# Fitting an antibody to an acidic surface with hydrophobic patches

The site on this regulator of ribonuclease activity B domain-containing protein from Bhargavaea posed a chemical problem: its carboxylates lay close to methionine, valine and aromatic side chains. A binder had to cover the greasy surfaces while accommodating charges that are costly to remove from water. All structures and binding effects described here were computed, and none was measured.

Target: MFPNDDDGLVLQMLKDEGIDFSIPQPLDFAISCPDKRSAKKILKALKREGFTAEIEEDEGEWSCYAFVVTHLDYDTIVEIQERLHQLATPFDGQSDGWGVMVVPED

Starting antibody Fv: VH: EVQLVESGGGLVQPGGSLRLSCAASEFDVSLRLMSWVRQAPGKGLEWVSVIARDGIIAYADSVKGRFTISRDSSKNTLYLQMNSLRAEDTAVYYCARNNVFYAIKYWGQGTLVTVSS VL: DIQMTQPPSPLFASVGDRVTITCRASQSVLFSLAWYQQKPGKAPKLLIYKASTLKSGVPSRFSGSGSETEFTLTISSLQPDDFATYYCQQTFIVPWTFGQGTKVEIK

Folding the sequences together gives this model.
Amino acid sequence: MFPNDDDGLVLQMLKDEGIDFSIPQPLDFAISCPDKRSAKKILKALKREGFTAEIEEDEGEWSCYAFVVTHLDYDTIVEIQERLHQLATPFDGQSDGWGVMVVPED
Amino acid sequence: EVQLVESGGGLVQPGGSLRLSCAASEFDVSLRLMSWVRQAPGKGLEWVSVIARDGIIAYADSVKGRFTISRDSSKNTLYLQMNSLRAEDTAVYYCARNNVFYAIKYWGQGTLVTVSS
Amino acid sequence: DIQMTQPPSPLFASVGDRVTITCRASQSVLFSLAWYQQKPGKAPKLLIYKASTLKSGVPSRFSGSGSETEFTLTISSLQPDDFATYYCQQTFIVPWTFGQGTKVEIK
Repeated sequence: MFPNDDDGLVLQMLKDEGIDFSIPQPLDFAISCPDKRSAKKILKALKREGFTAEIEEDEGEWSCYAFVVTHLDYDTIVEIQERLHQLATPFDGQSDGWGVMVVPED
Repeated sequence: EVQLVESGGGLVQPGGSLRLSCAASEFDVSLRLMSWVRQAPGKGLEWVSVIARDGIIAYADSVKGRFTISRDSSKNTLYLQMNSLRAEDTAVYYCARNNVFYAIKYWGQGTLVTVSS
Repeated sequence: DIQMTQPPSPLFASVGDRVTITCRASQSVLFSLAWYQQKPGKAPKLLIYKASTLKSGVPSRFSGSGSETEFTLTISSLQPDDFATYYCQQTFIVPWTFGQGTKVEIK
């Protein structure tokens, strides 16, 4: 059973759908950035930490994304989000959630 | 600005093959979720296929075994190889880039595939 | 597969109307729901993702609400540019299925 927060609700739904938790899955983490300069600094910090990452601009809004392959594990996902937040806050960025592409078994 | 430009559409007979290309700019196609979405004339949207950055691929059941999604990082290009084409594959095919929450943020203008004898 | 159901087309409205378009999923998709606008001869355009997050550059008269199985796109005061077809799409589990579309037409 997972905690009753947003991350736990997603994980519980994935478990109920029969997704394989025993294999690593591709997770995508979002970081909101106030401007281009901050996004570039955050990107550099993430890459120094070993994350695969990219920045994006959309209509004047800047984001940074971290791409992680890991298990669907509550503590791991919370820890990654906390670490991304720690790396982002010196440059006025903020962790902004995560997603996973779910492909049902045949 | 991000641009997706499809090419390779055209008229083909049933049982034939076509390869669609989608040239991408302003981002690395290998680091993003990329999809193909189609729309038959006068009909709704149908998701066709996705390729993820780690190489995981999925297909709609209607095209599974006949269509192959791929990409070439050196050309920053997404492909859809379509084999054993059927009349019901007639559609405008859109190249699409998903955001990290899997909604389609960027669309090409589409390329028309007509499968007719 | 998760089926997405929208109200039948067309939905008739006048400029200035508050327009609501519903979308129902055959099972819970949590907040993994996107809305698109499409005009004839053009590619679709993303309006809303994660059920309620407005894409950058989309006018504030558009809003999304709902979760789980029931979702609503609202246009607070319909403008001439808003006559179009609207699609919902679930983005929770592949295949990421679309609703059949709801065309908003002039009354």

The prefixes H: and L: mark the antibody's heavy and light chains, and unprefixed residues belong to the target. Numbering is sequential along each chain. Each variant was built on the best design so far, called the working design, and compared with it.

## The H3 loop and the target's helix

The thing to know about H:Y106→H with L:L30→Y is that the pair was predicted to weaken the interaction. In H3, histidine formed a hydrogen bond to E56, which tyrosine had only grazed. In L1, the new tyrosine kept leucine's contact with M13 but traded V10 for E17. Exchanging a hydrophobic neighbor for a charged one may have hurt, though neither substitution was tested alone.

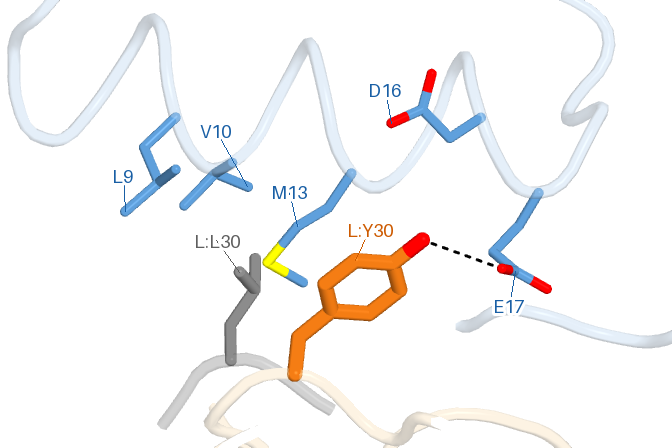
L:L30→Y beside L9, V10, M13 and E17, with the old side chain gray, the new one orange and target residues blue. Only one of the repeated predictions is pictured each time, with dashes for its possible hydrogen bonds; the text follows the consensus of the predictions, so the two can differ.

Within the binder, H:V100→D sharply decreased predicted affinity. Valine had rested against D28 and Y65. Aspartate kept both neighbors but placed a negative charge beside that of D28, making repulsion the likely cause.

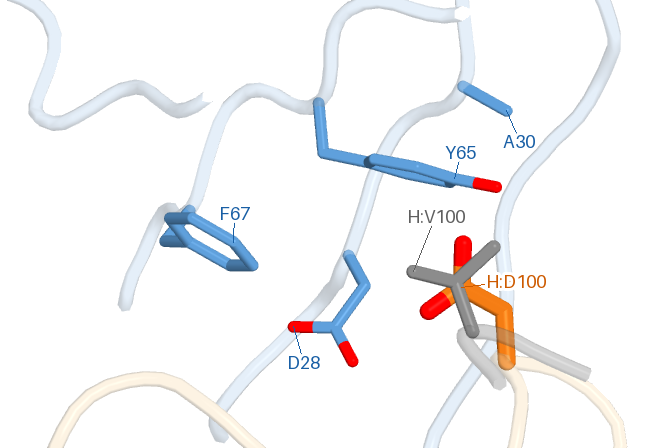
H:V100→D near D28, A30, Y65 and F67.

The H:Y102→F variant seemed, in the model, to bind about as strongly as the working design. Phenylalanine still lay against G99, V100 and M101, but lost tyrosine's hydrogen bonds to their backbone and to D28. Those bonds apparently offered little net gain, perhaps because water could supply similar ones.

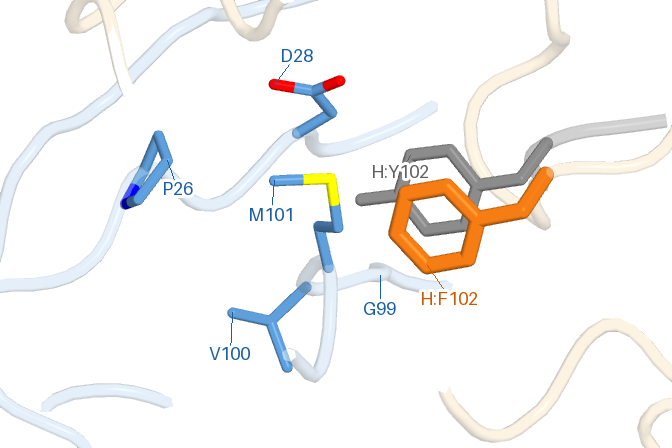
H:Y102→F with D28, G99, V100 and M101.

When the binder was modified through H:Y106→N, its computed affinity held steady. Tyrosine had only brushed the acidic stretch from E56 to D58, and asparagine stayed similarly peripheral, so there was probably little to lose.

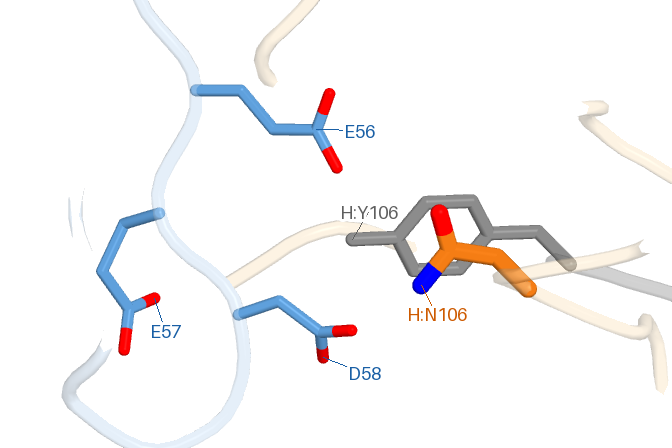
H:Y106→N beside E56, E57 and D58.

Introducing H:V100→Q left predicted binding intact. Glutamine retained the contact with D28 and gave up Y65. Tolerance of this neutral amide suggested that aspartate's trouble had been its charge, rather than polarity in general.

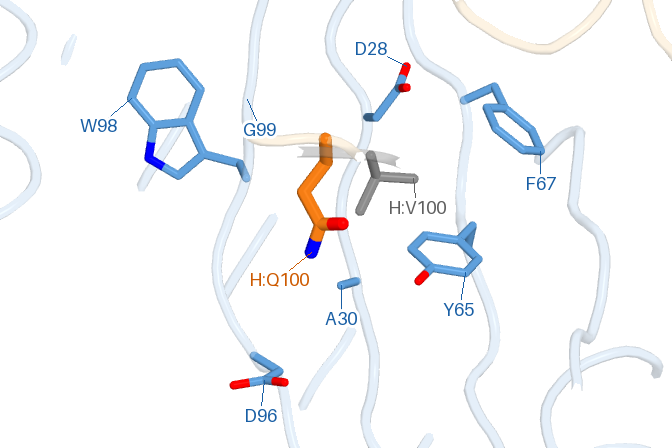
H:V100→Q near D28, A30, Y65 and F67.

## The L3 loop and neighboring H3 residues

The main point about L:F92→Q was that it weakened the modelled interaction. Phenylalanine had covered M13 and L14 on the target's helix, whereas glutamine reached only M13. Nearby, L:Q27 lost its hydrogen bond to E17 and L:L30 left V10. A flexible amide was probably a poor replacement for a ring on this greasy surface.

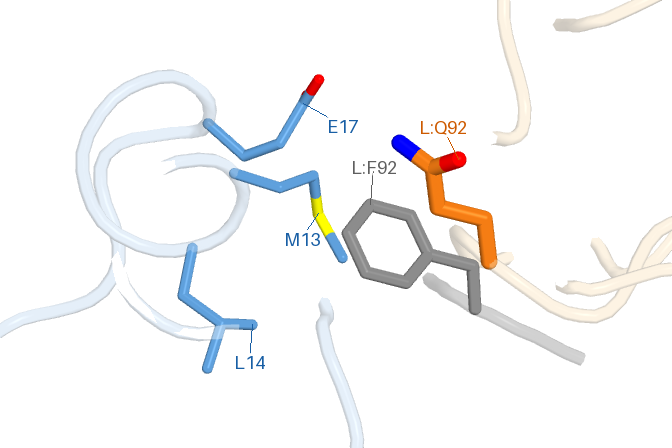
L:F92→Q against M13, L14 and E17.

The L:W96→F change did not appreciably alter predicted affinity. Both rings pressed against M101, suggesting that the smaller aromatic was enough for this methionine.

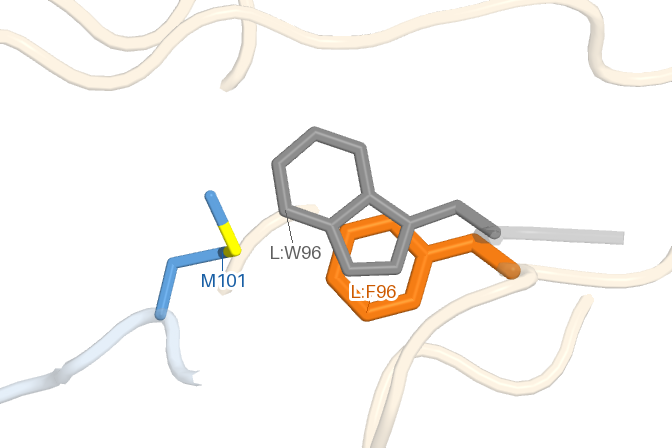
L:W96→F next to M101.

The H:R97→Y variant was expected to bind about as well as the working design. Arginine's salt bridge to E56 gave way to a hydrogen bond and packing with the same residue, while H:Y106 gained hydrogen bonds to D58 and the E57 backbone. A positive charge therefore seemed optional here.

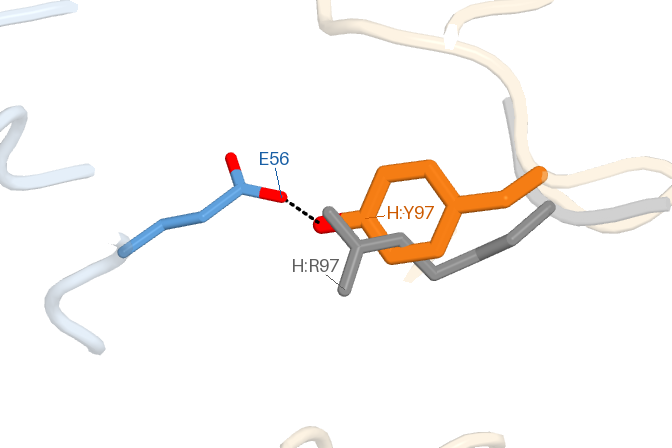
H:R97→Y next to E56.

With H:V100→I and H:K105→L made together, computed affinity stayed level. Isoleucine added A30 to valine's contacts with D28 and Y65. Leucine gave up lysine's salt bridges to E56 and D58 and hardly reached either. The effects could have cancelled, or both could have been small.

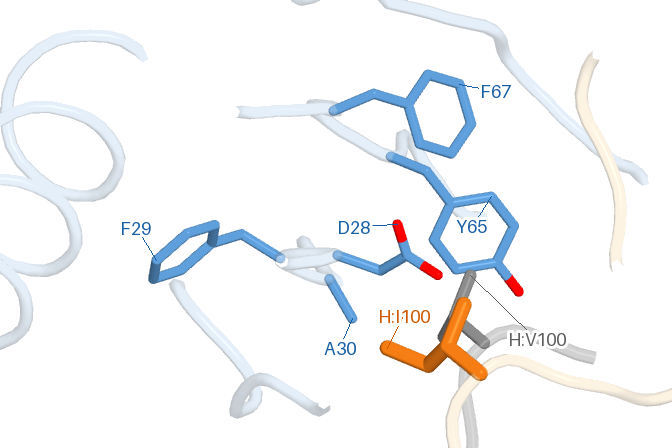
H:V100→I among D28, A30, Y65 and F67.

Introducing H:F101→G with L:V94→I lowered predicted binding. Glycine made no lasting contact where phenylalanine had lain against A30, G97 and W98. Isoleucine preserved the backbone hydrogen bond to V102 and shifted its packing from V102 and V103 to M101, V103 and P104. Losing the ring was the more plausible cause, although the pair could not establish that.

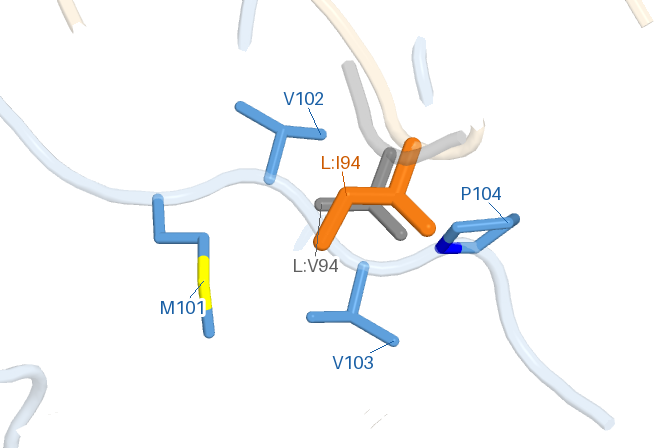
L:V94→I along M101, V102, V103 and P104.

## The H2 loop around P26

What mattered about H:D54→E with H:I56→M was that the pair strengthened the predicted interaction. Glutamate kept aspartate's contact with P26 and extended to V69, while methionine added P26 to isoleucine's contact with M101. Longer side chains seemed to cover this hydrophobic patch more fully, though their separate contributions were unknown. Both entered the working design.

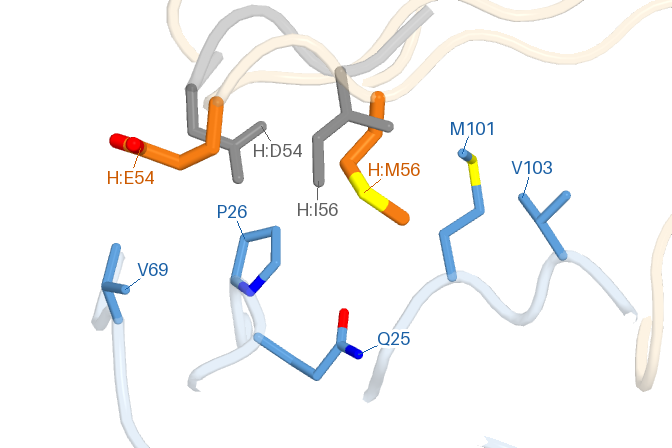
H:D54→E and H:I56→M near P26, V69, M101 and V103.

The subsequent H:E54→I change left computed affinity essentially unaltered, and glutamate stayed. Isoleucine touched the same P26 and V69, which suggested that contact with them mattered more than the charge.

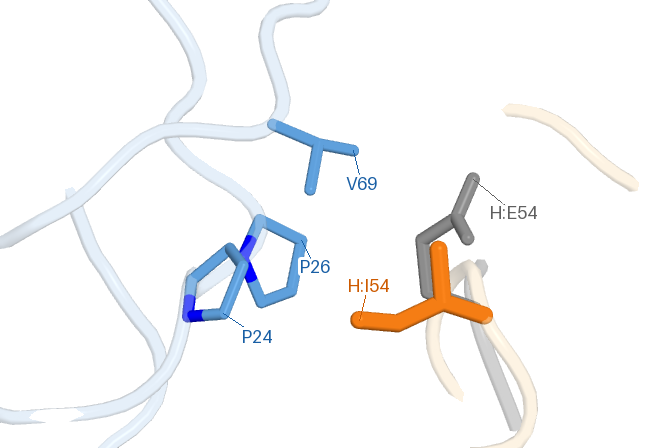
H:E54→I beside P26 and V69.

The variant carrying H:R53→W and L:F92→W appeared, by prediction, to bind less strongly than the working design. Arginine had formed a salt bridge with D28 and hydrogen bonds to the backbone of L27 and V68. Tryptophan lost these, hydrogen-bonded to D28 instead, and extended its packing to V68 and V69. The light-chain tryptophan spread from M13 onto V10, L14 and E17. Broader coverage may not have repaid the loss of arginine's polar network, but either substitution could have been responsible.

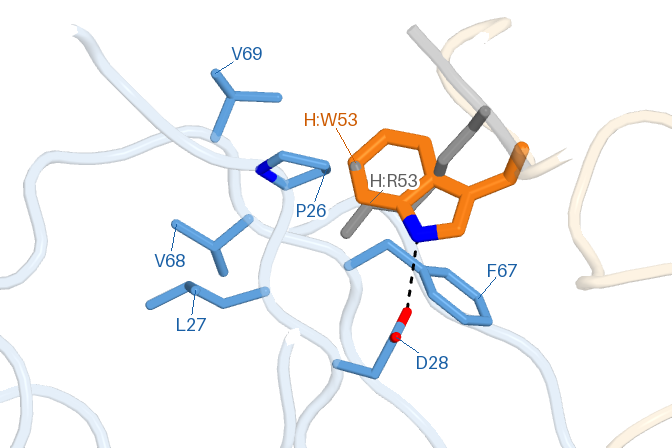
H:R53→W among P26, L27, D28, F67, V68 and V69.

## The H1 and H3 loops along the target's strands

Once the binder carried H:R97→L, its predicted affinity rose, and leucine was carried forward. The salt bridge to E56 disappeared and leucine scarcely touched the target, while H:Y106 gained a hydrogen bond to the E57 backbone. That bond had also appeared with H:R97→Y, without a gain, so the contacts did not explain the result. Leucine may simply have suited the base of H3 better.

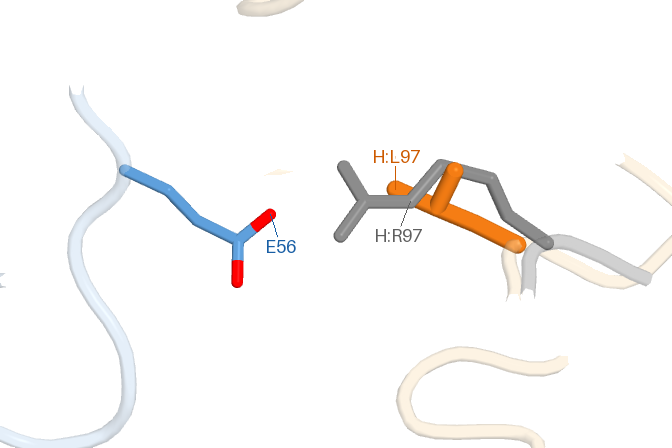
H:R97→L near E56.

Introducing H:K105→N left modelled binding much as it was, so lysine remained. Asparagine replaced the salt bridges to E56 and D58 with hydrogen bonds and lost the bond to Y65. Together with the earlier leucine variant, this suggested that the charge was dispensable.

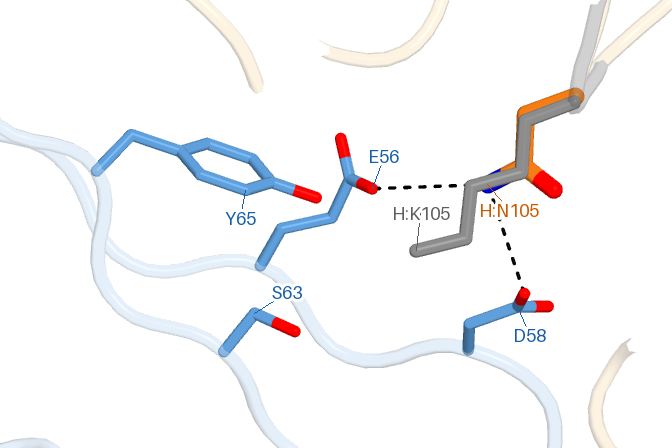
H:K105→N with E56, D58, S63 and Y65.

The notable feature of H:R32→Q with L:F92→T was a large predicted weakening of the interaction. In H1, arginine had formed salt bridges with E54 and E56 while resting on Y65 and F67, whereas glutamine held no stable contact. Threonine kept M13 but lost L14, as glutamine had at that light-chain position. Both losses plausibly contributed.

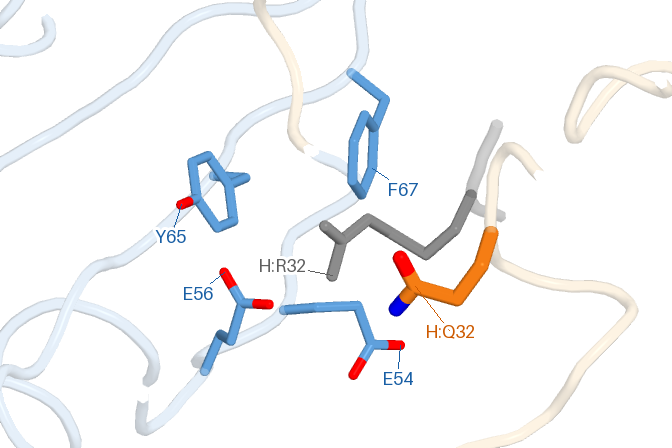
H:R32→Q near E54, E56, Y65 and F67.

The H:Y102→H change increased computed affinity and joined the working design. Histidine kept a hydrogen bond to the V100 backbone but shed tyrosine's bonds to G99 and M101 and its packing along that stretch. Elsewhere, H:Y106 settled against D58 and L:L30 against L9. The smaller ring may have let the interface seat better, but its own contacts did not account for the gain.

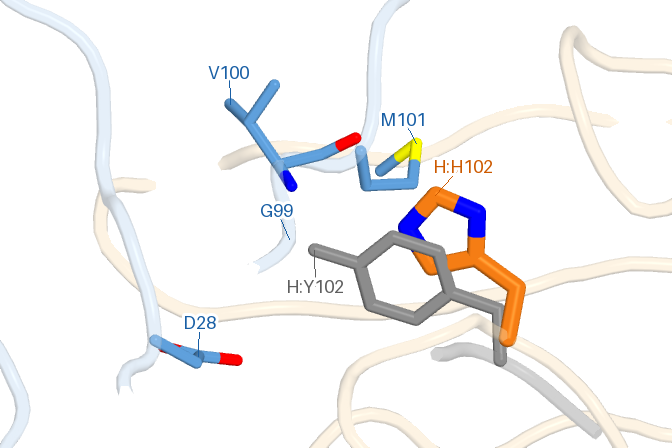
H:Y102→H with D28, G99, V100 and M101.

The variant with H:R32→L and H:Y106→F was predicted to bind less strongly than the working design. Leucine retained F67 but lost Y65 and the salt bridges to E54 and E56. Phenylalanine stayed against D58 but lost E56 and the hydrogen bond to the E57 backbone. Arginine again looked important, although it was never replaced alone.

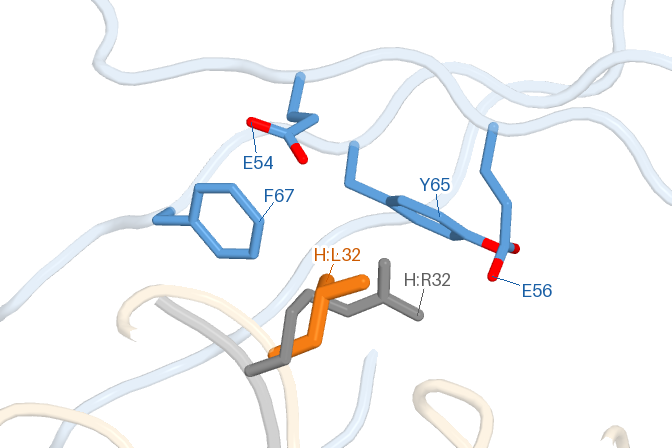
H:R32→L near E54, E56, Y65 and F67.

## The whole interface

The best design combined H:D54→E, H:I56→M, H:R97→L and H:Y102→H. It was predicted to bind far better than the starting antibody, with a confidently modelled interface.

Final design: VH: EVQLVESGGGLVQPGGSLRLSCAASEFDVSLRLMSWVRQAPGKGLEWVSVIAREGMIAYADSVKGRFTISRDSSKNTLYLQMNSLRAEDTAVYYCALNNVFHAIKYWGQGTLVTVSS VL: DIQMTQPPSPLFASVGDRVTITCRASQSVLFSLAWYQQKPGKAPKLLIYKASTLKSGVPSRFSGSGSETEFTLTISSLQPDDFATYYCQQTFIVPWTFGQGTKVEIK

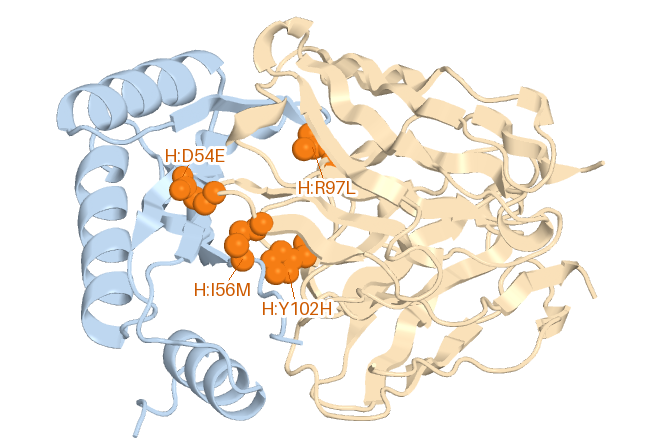
The final complex, with the target pale blue, the binder pale orange and side chains that differ from the start shown as orange spheres.

On the hydrophobic surfaces, the predictions favored phenylalanine at L:92 against M13 and L14, and side chains at H:54 and H:56 long enough to cover P26, V69 and M101. Either aromatic tried at L:96 served against M101. Paired substitutions gave more tentative support for keeping phenylalanine at H:101 over G97 and W98, and leucine at L:30 on the helix.

Around the carboxylates, the predictions favored positive charge selectively. The arginines at H:32, facing E54 and E56, and H:53, facing D28, looked worth keeping, again on paired evidence. Both combined salt bridges with packing against aromatic residues. By contrast, H:105 tolerated neutral residues, H:97 did best with leucine, and H:102 did best with histidine beside the V100 backbone. The clearest things to avoid in the predictions were a negative charge at H:100 next to D28 and a polar replacement for the ring at L:92.